A lysine on one strand of this target is ringed by nanobody side chains: two acids pair with its charge, a tyrosine hydrogen-bonds to it, and a phenylalanine rests against it. It belongs to a Phage-Barnase-EndoU-ColicinE5/D-RelE like nuclease 3 domain-containing protein from Bacilli.

Target sequence: MKDVEKSTKKASGADKLLKPDLLDELSKSGAKYNPDDVVMVTKNTEKDLLWLEYGNNKAGLNHIEVRHANDFSKRGINNIPEFIYDMLKNKPISIVESSRGLNATYLVNGKKYLIAYGKNGFIVSVYPI

Starting nanobody: QWQLVESGGGLVQAGGSLRLSCTASGFTFRLHLMGWYRQTAGNEREWVAFIASDSSTTYADSVEGRFTISRDNAKNTVYLQMNSLKPEDTAVYYCAADYIDPELDEHEEYWGQGTPVTVSS

Predicted starting complex, target first:
């Protein structure tokens, strides 16, 4: 049995992370990604389209959880995708470009977080700093 | 190797002003997020102000409008101009620099040793 119906029946948190209009925009962006792996899509305050996939040990939610779940837990954060969504609604305090993407620093409740993402909007990693 | 050295702290009356300086060496200053934090006894350090490499600034609510952060990349120096000082601003003030290695999933912070500020009523 496919779990698509079950996930659409869950509480509203997942609904805001996977808004159909933004998923449609991502599908039309020309980015290469796995649609079945997308766990969050949103726009930052600069209106860039960013998305998080389940990913692997090098990038995405799996990488974040393997490397950093304890760091997030120490700050009371247990729903990492929802936290990233909320974080991205703030203006970053710093953005540094690299040859392979962008690193932005955010303040949330007086604590710093770094996000690394590709120029196309693919989220590589997010962690407390 | 690397170093951050704060100066300019001291005793000042409420309503007065101080200018803190932090001079950096041993790293590429112009590329770093620079900031000021402060700490009172028994508490964790709290952020006060940040200035990004493009000179955009961010302030804590408690100091916005009274404090101004600036940087001079030619002198490897970040400043905190503190005006309209209140006794609640009494703390040790620390300069910090954030380094991000974009090829490693790593971040490093560099800290100064702190400069005490006392605001008497």
């Amino acid at each position: 049995m496919k779990d698509v119906e079950k996930s659409t029946k869950k509480a509203s948190g997942a609904d805001k992370l996977l808004k159909p209009d933004l998923l449609d925009e991502l599908s039309k962006s020309g980015a290469k990604y796995n649609p079945d792996d997308v766990v969050m899509v949103t726009k930052n305050t600069e209106k860039d389209l960013l998305w998080l996939e389940y990913g692997n040990n090098k990038a995405g939610l799996n990488h974040i959880e393997v490397r950093h779940a304890n760091d997030f837990s120490k700050r009371g954060i247990n729903n990492i995708p929802e936290f990233i969504y909320d974080m991205l609604k703030n203006k970053p305090i710093s953005i540094v470009e690299s040859s392979r993407g962008l690193n932005a620093t955010y303040l949330v409740n007086g604590k710093k977080y770094l996000i690394a993402y590709g120029k196309n909007g693919f989220i590589v990693s997010v962690y407390p700093i | 190797q690397w170093q951050l050295v704060e100066s300019g702290g001291g005793l000042v009356q409420a309503g007065g002003s101080l200018r803190l300086s932090c001079t950096a060496s041993g790293f590429t200053f112009r590329l770093h997020l620079m900031g000021w934090y402060r700490q009172t006894a028994g508490n964790e350090r709290e952020w006060v102000a940040f200035i990004a490499s493009d000179s955009s600034t961010t302030y804590a609510d408690s100091v916005e409008g009274r404090f101004t952060i600036s940087r001079d990349n030619a002198k490897n120096t970040v400043y905190l101009q503190m005006n309209s000082l209140k006794p609640e601003d009494t703390a040790v003030y620390y300069c910090a620099a954030d380094y991000i290695d974009p090829e490693l999933d790593e971040h490093e912070e560099y800290w100064g040793q702190g400069t005490p500020v006392t605001v008497s009523s």

Every structure and outcome here comes from computation, not from an assay. Numbering runs sequentially along each chain, with no antibody scheme, making that lysine the target's Lys112. Swaps are always in the nanobody, and each candidate is built from and compared with the best design so far.

## Candidate 1

F50Y+A52Y+P102Q+D105I alters two binding loops. In CDR2, Phe50 touches target Ile93, Leu107 and Lys112, and Ala52 meets target Ser94. In CDR3, Pro102 touches target Ser98, while Asp105 hydrogen-bonds to target His63, His68 and Ser125.

The set is computed to be strongly unfavorable, with no reliable binding pose. Isoleucine cannot make aspartate's hydrogen bonds, which may contribute.

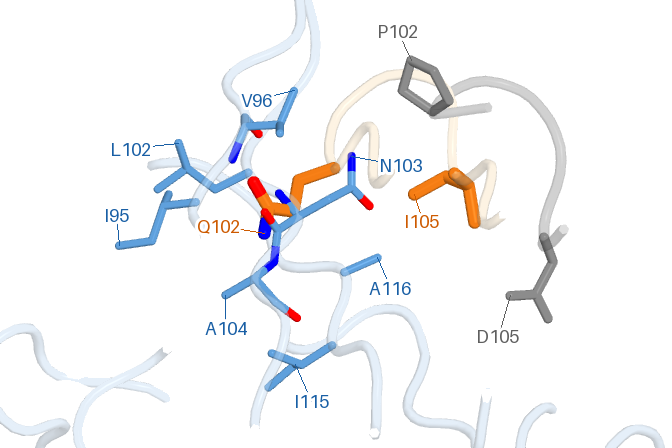
D105I and P102Q are overlaid on the earlier pose, with old side chains gray, new ones orange, and target residues including Val96 and Asn103 blue. Throughout, dashed lines are the polar contacts of just the one model drawn; the description keeps to bonds found in a majority of the models.

## Candidate 2

I100V+D101N+E106S+H107Y stays within CDR3. Ile100 and His107 lean on target Leu114 and Ile129 respectively, Glu106 makes a backbone hydrogen bond to target Tyr127, and Asp101 has no steady partner.

The result is computed to be very unfavorable. No dependable complex emerges, perhaps because the loop loses both packing and charge.

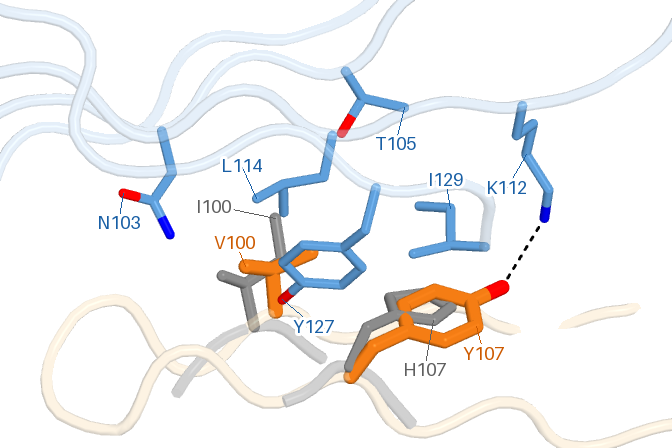
I100V and H107Y appear with target Leu114, Tyr127 and Ile129.

## Candidate 3

L33V+F50E+S56D+D98T changes Leu33 of CDR1 and Phe50, both against target Ile93, and Ser56, which grazes it. Asp98 of CDR3 forms a salt bridge with target Lys112.

Together they are computed to be highly unfavorable, leaving the pose uncertain. An acid on a hydrophobic patch and a lost salt bridge are both plausible costs.

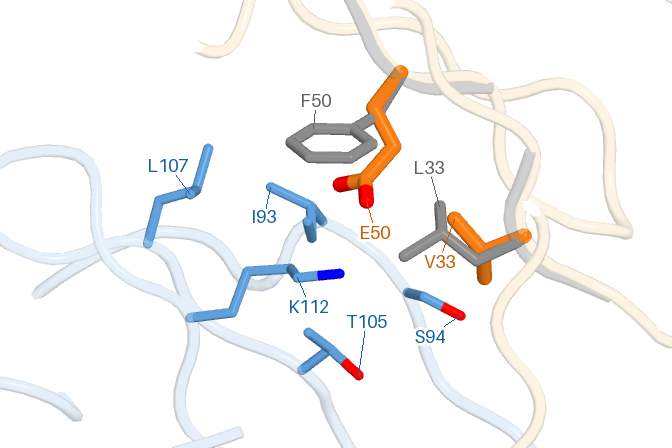
F50E and L33V are overlaid near target Ile93 and Leu107.

## Candidate 4

L33D+F50M+D98S+D105S replaces two residues covering target Ile93, plus the acids facing target Lys112 and the target's histidine pair.

This combination is computed to be sharply unfavorable. Its placement is unresolved, but the short, neutral serines probably cannot stand in for carboxylates.

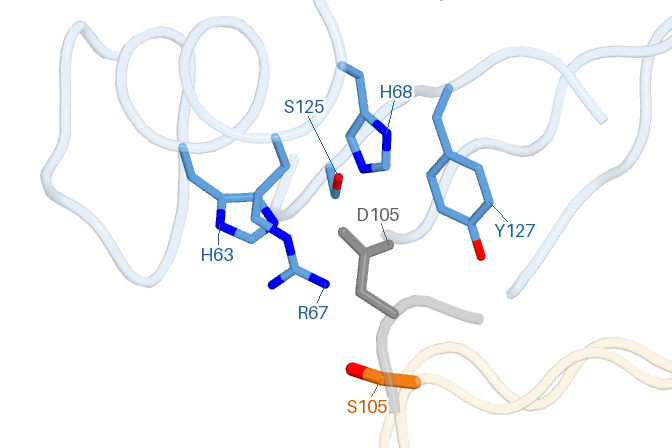
D105S is overlaid beside target His63, His68 and Ser125.

## Candidate 5

S53P+D105E changes Ser53, a CDR2 residue without a steady contact, and Asp105, the partner of target His63, His68, Ser125 and Tyr127.

The pair is computed to be favorable and is carried forward. Glu105 keeps all those contacts and adds packing against target His63, while Pro53 brushes target Ser94 and Val96. Nanobody Glu106 gains a salt bridge to target Arg67, though Pro102 leaves target Ser98. The longer acid may fit better, or proline may steady CDR2.

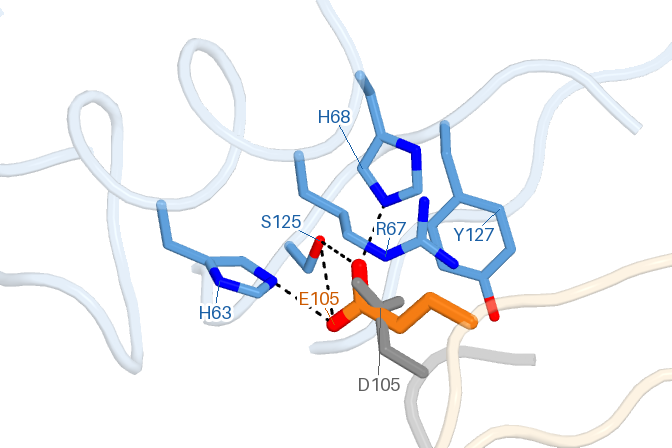
D105E is shown among target His63, His68, Ser125 and Tyr127.

## Candidate 6

A52G+T58V alters two CDR2 residues, Ala52 against target Ser94 and Thr58 against target Ile93.

Computed to be favorable, this becomes the best design so far. Gly52 only grazes target Ser94, and Val58 stays on target Ile93. The nanobody's Asp54 now meets target Ser94 and hydrogen-bonds to the backbone of target Ile95, suggesting that the loop settles differently.

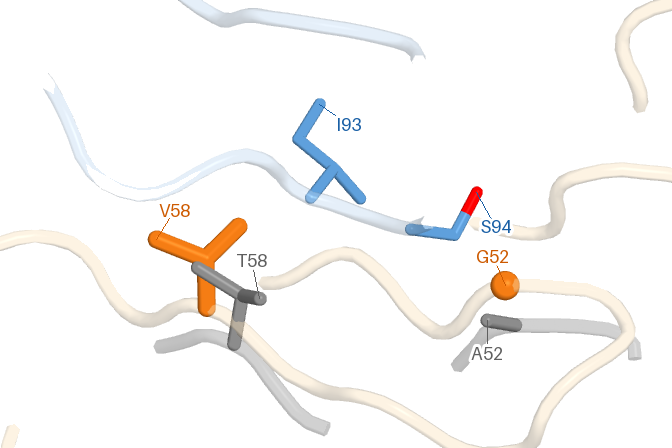
A52G and T58V appear with target Ile93 and Ser94.

## Candidate 7

S56Y+H107I replaces Ser56, now resting on target Ser94, and His107, which lies against target Ile129.

The effect is computed to be strongly unfavorable. Tyr56 reaches target Lys91 and Ile93, and Ile107 keeps the histidine's partner. However, nanobody Asp54 loses both new contacts and Pro53 comes off target Val96, so the bulky ring may displace CDR2.

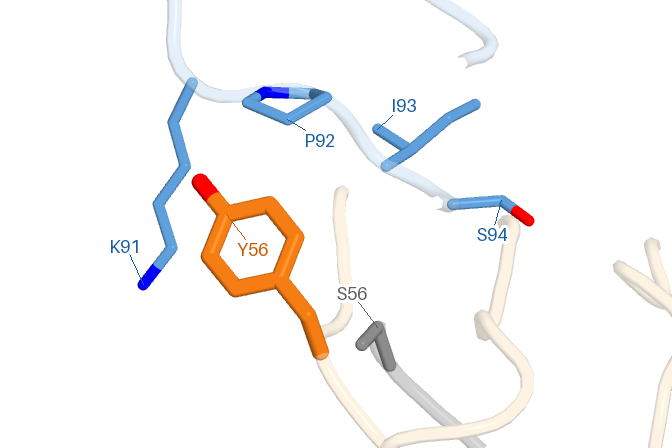
S56Y is shown with target Lys91, Ile93 and Ser94.

## Candidate 8

L33E+G52H+P102F+E105N spans all three loops. Leu33 covers target Ile93, Gly52 skims target Ser94, Pro102 skims target Asn103 and Tyr127, and Glu105 engages the target histidines.

These swaps are computed to be very unfavorable and give no trustworthy pose. Crowding or misplaced charge could be responsible.

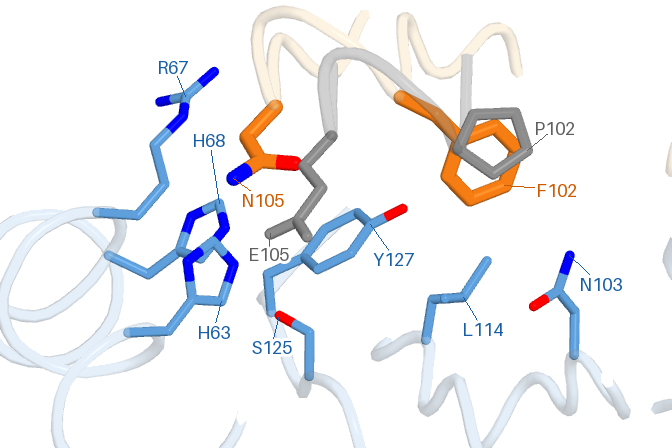
P102F and E105N are overlaid near target His63, Asn103 and Tyr127.

## Candidate 9

F50L+D98T+E103A+E105R changes two partners of target Lys112, along with Glu103, which grazes target Arg100, and Glu105 at the histidines.

The outcome is computed to be heavily unfavorable, with no settled pose. Removing three acids and adding arginine probably suits this basic surface poorly.

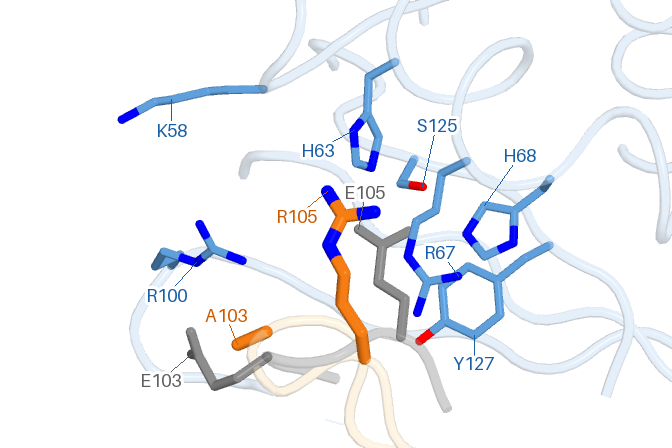
E105R and E103A are overlaid near target His63, Arg67 and Arg100.

## Candidate 10

P102T+E105V replaces the lightly engaged Pro102 and the glutamate bonded to target His63, His68 and Ser125.

This pair is computed to be strongly unfavorable. The complex is unresolved, and valine's inability to make side-chain hydrogen bonds is a likely factor.

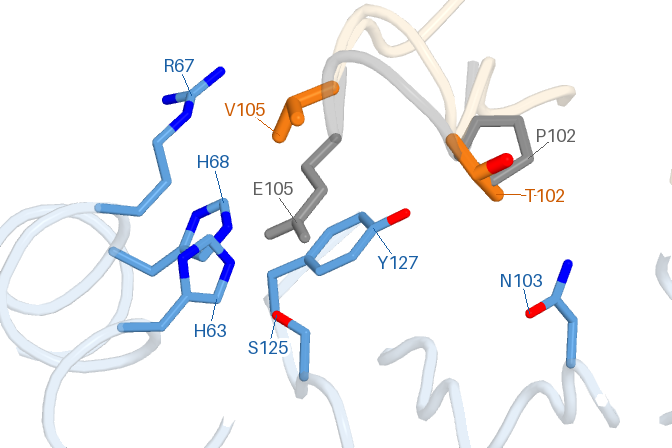
E105V and P102T are overlaid near target His68, Asn103 and Ser125.

## Candidate 11

V58T+H107Y changes the residues resting on target Ile93 and Ile129 respectively.

The candidate is computed to be very unfavorable. Thr58 hardly reaches its partner, while Tyr107 keeps its packing and adds a hydrogen bond to the backbone of target Ile129. These contacts do not explain so large a drop.

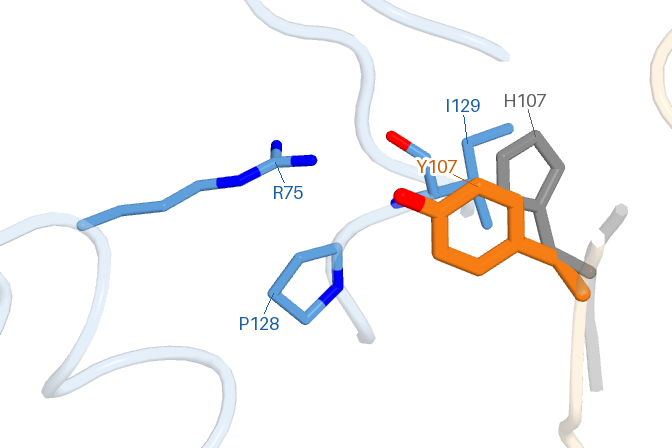
H107Y appears with target Arg75, Pro128 and Ile129.

## Candidate 12

G52A+V58T+Y99D+E106T restores the starting residues facing target Ser94 and Ile93. It also replaces Tyr99, which has no steady contact, and Glu106, now only brushing target Arg67.

The combination is computed to be favorable, and all four swaps are kept. Ala52 and Thr58 pack as they did originally, Asp99 has no steady partner, and Thr106 still grazes target Arg67. Nanobody Asp54 loses its contacts, and Glu109 loses its salt bridge to target Lys112. The contacts leave the gain unexplained, although an effect on CDR3 shape is possible.

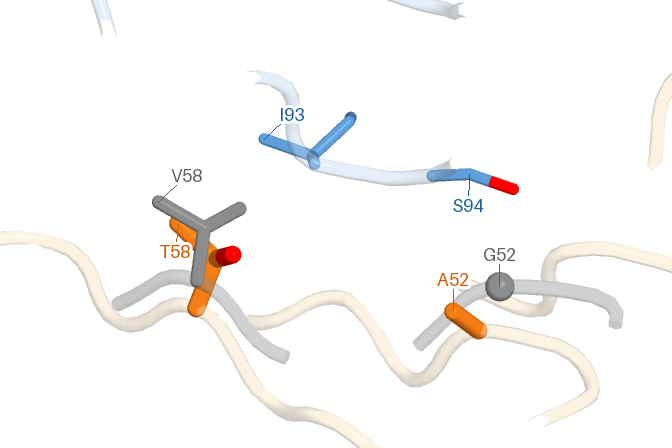
V58T and G52A are shown with target Ile93 and Ser94.

## Candidate 13

H32A+P102V changes His32, a CDR1 residue with no steady contact, and Pro102, which skims target Arg100, Asn103 and Tyr127.

The change is computed to be sharply unfavorable. Val102 meets target Asn103, nanobody Ile100 reaches target Ile129, and Glu109 regains its salt bridge, while framework Trp47 leaves target Gly110. Loop shape may matter more here than added contacts.

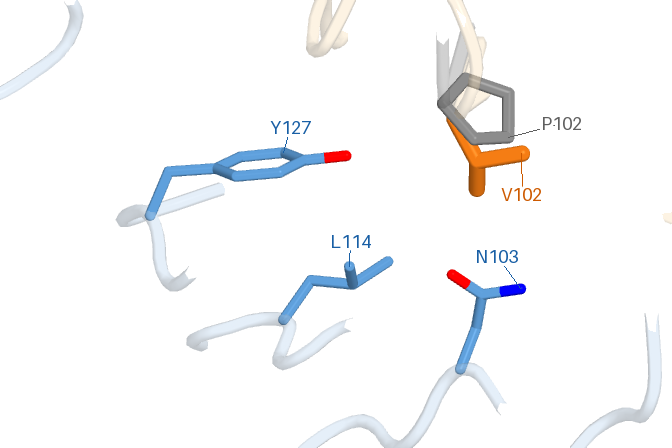
P102V appears with target Asn103, Leu114 and Tyr127.

## Candidate 14

E103K+L104F alters CDR3 neighbors: Glu103 grazes target Arg100, and Leu104 makes a backbone hydrogen bond to target Arg67.

Computed to be highly unfavorable, the pair yields no reliable pose. Lysine may be repelled by those arginines, or phenylalanine may crowd the loop.

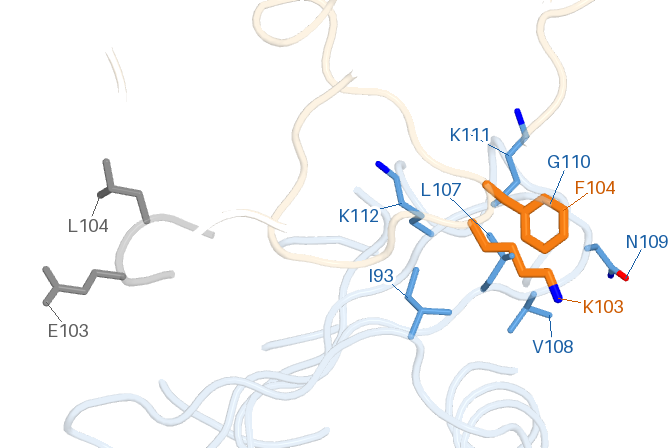
E103K and L104F are overlaid with target Ile93, Leu107 and Lys112 in view.

## Candidate 15

F50R+P53A replaces the ring against target Ile93, Leu107 and Lys112, and the proline brushing target Ser94 and Val96.

The result is computed to be strongly unfavorable, with placement uncertain. Arginine probably fits badly between hydrophobic side chains and a lysine.

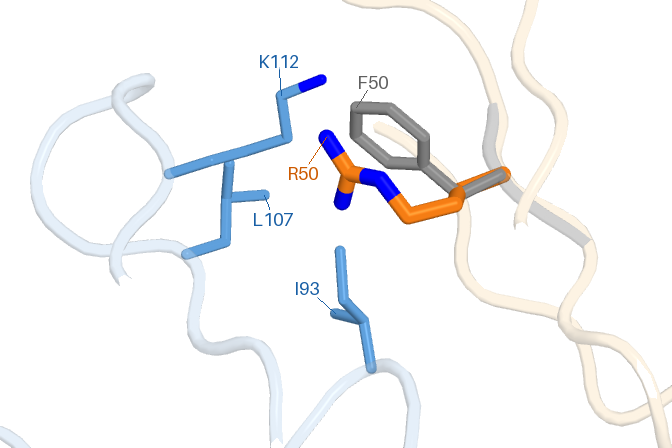
F50R is overlaid beside target Ile93, Leu107 and Lys112.

## Candidate 16

L33R+F50V+D101S+P102D changes Leu33 and Phe50, both on target Ile93, and Asp101 and Pro102, both skimming target Tyr127.

This set is computed to be very unfavorable. No clear pose forms, plausibly because added charge and reduced bulk spoil the hydrophobic packing.

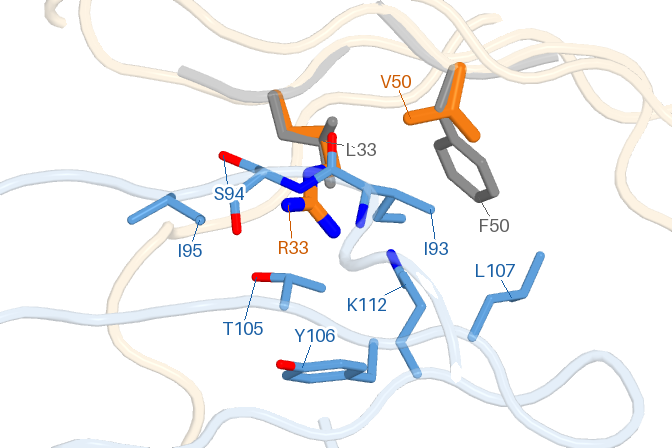
L33R and F50V are overlaid near target Ile93 and Leu107.

## Candidate 17

L33I+T58M+E103W+E105M replaces two partners of target Ile93 and the glutamates facing target Arg100 and the histidines.

Together they are computed to be heavily unfavorable, without a dependable pose. Methionine roughly matches glutamate's length, hinting that reach alone is insufficient at nanobody position 105.

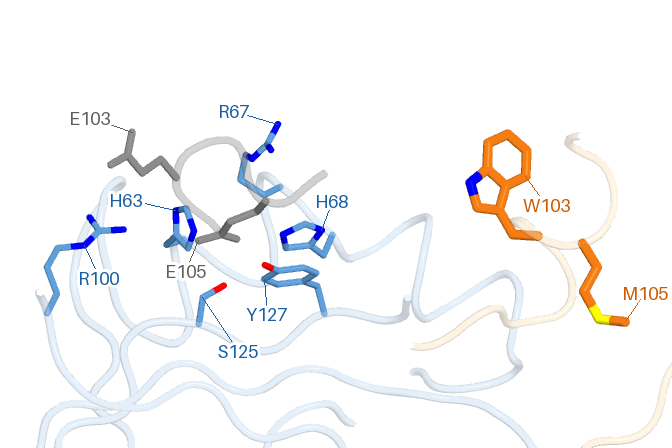
E105M and E103W are overlaid near target His63, His68 and Arg100.

## Candidate 18

F50M+I100V+E103W+E105L changes the same glutamates, along with Phe50 on the target's Ile93 patch and Ile100 on target Leu114.

The variant is computed to be strongly unfavorable, and its pose is unresolved. Lost hydrogen bonds and poorer packing could both contribute.

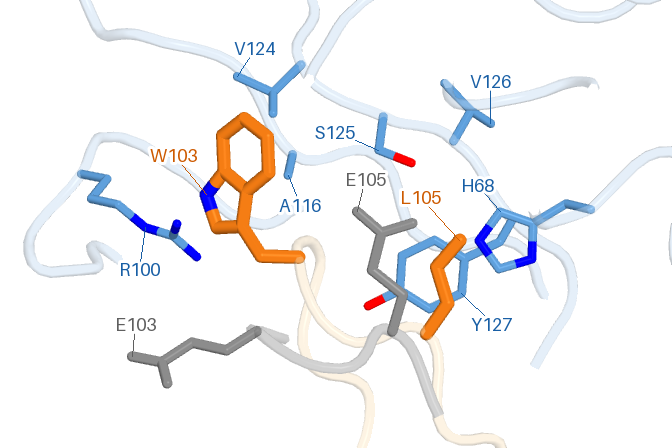
E105L and E103W are overlaid near target His68, Arg100 and Tyr127.

## What the target wants

The best design overall is candidate 12, which differs from the start by S53P+Y99D+D105E+E106T and is computed to be far more favorable.

Final nanobody: QWQLVESGGGLVQAGGSLRLSCTASGFTFRLHLMGWYRQTAGNEREWVAFIAPDSSTTYADSVEGRFTISRDNAKNTVYLQMNSLKPEDTAVYYCAADDIDPELETHEEYWGQGTPVTVSS

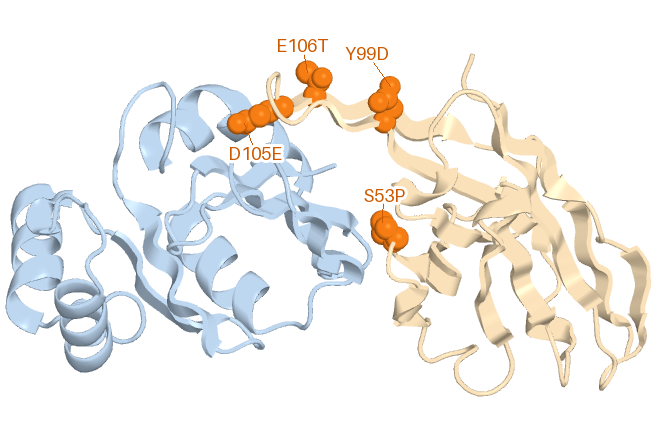
The final complex shows the target in pale blue and the nanobody in pale orange, with side chains that differ from the start as orange spheres.

The predictions favor an acid at nanobody position 105, glutamate in the best design, bonded to target His63, His68 and Ser125 and resting on target Tyr127. They also favor uncharged cover for the target's hydrophobic strand surface: nanobody Leu33, Phe50 and Thr58 on target Ile93, and Trp47 and Phe50 on target Leu107. Target Lys112 is held by the nanobody's acidic Asp98 and the hydroxyl of its Tyr37. Along CDR3, Ile100 and His107 cover target Leu114 and Ile129, and Leu104 makes a backbone hydrogen bond to target Arg67.

Every candidate that removes the nanobody's acid at 98 or 105, or replaces its Leu33, Phe50 or Pro102, fares much worse, though none of those swaps is tested alone. On that evidence, the predictions favor keeping charge off the hydrophobic patch, positive side chains away from the target's arginines and histidines, and extra bulk out of CDR2.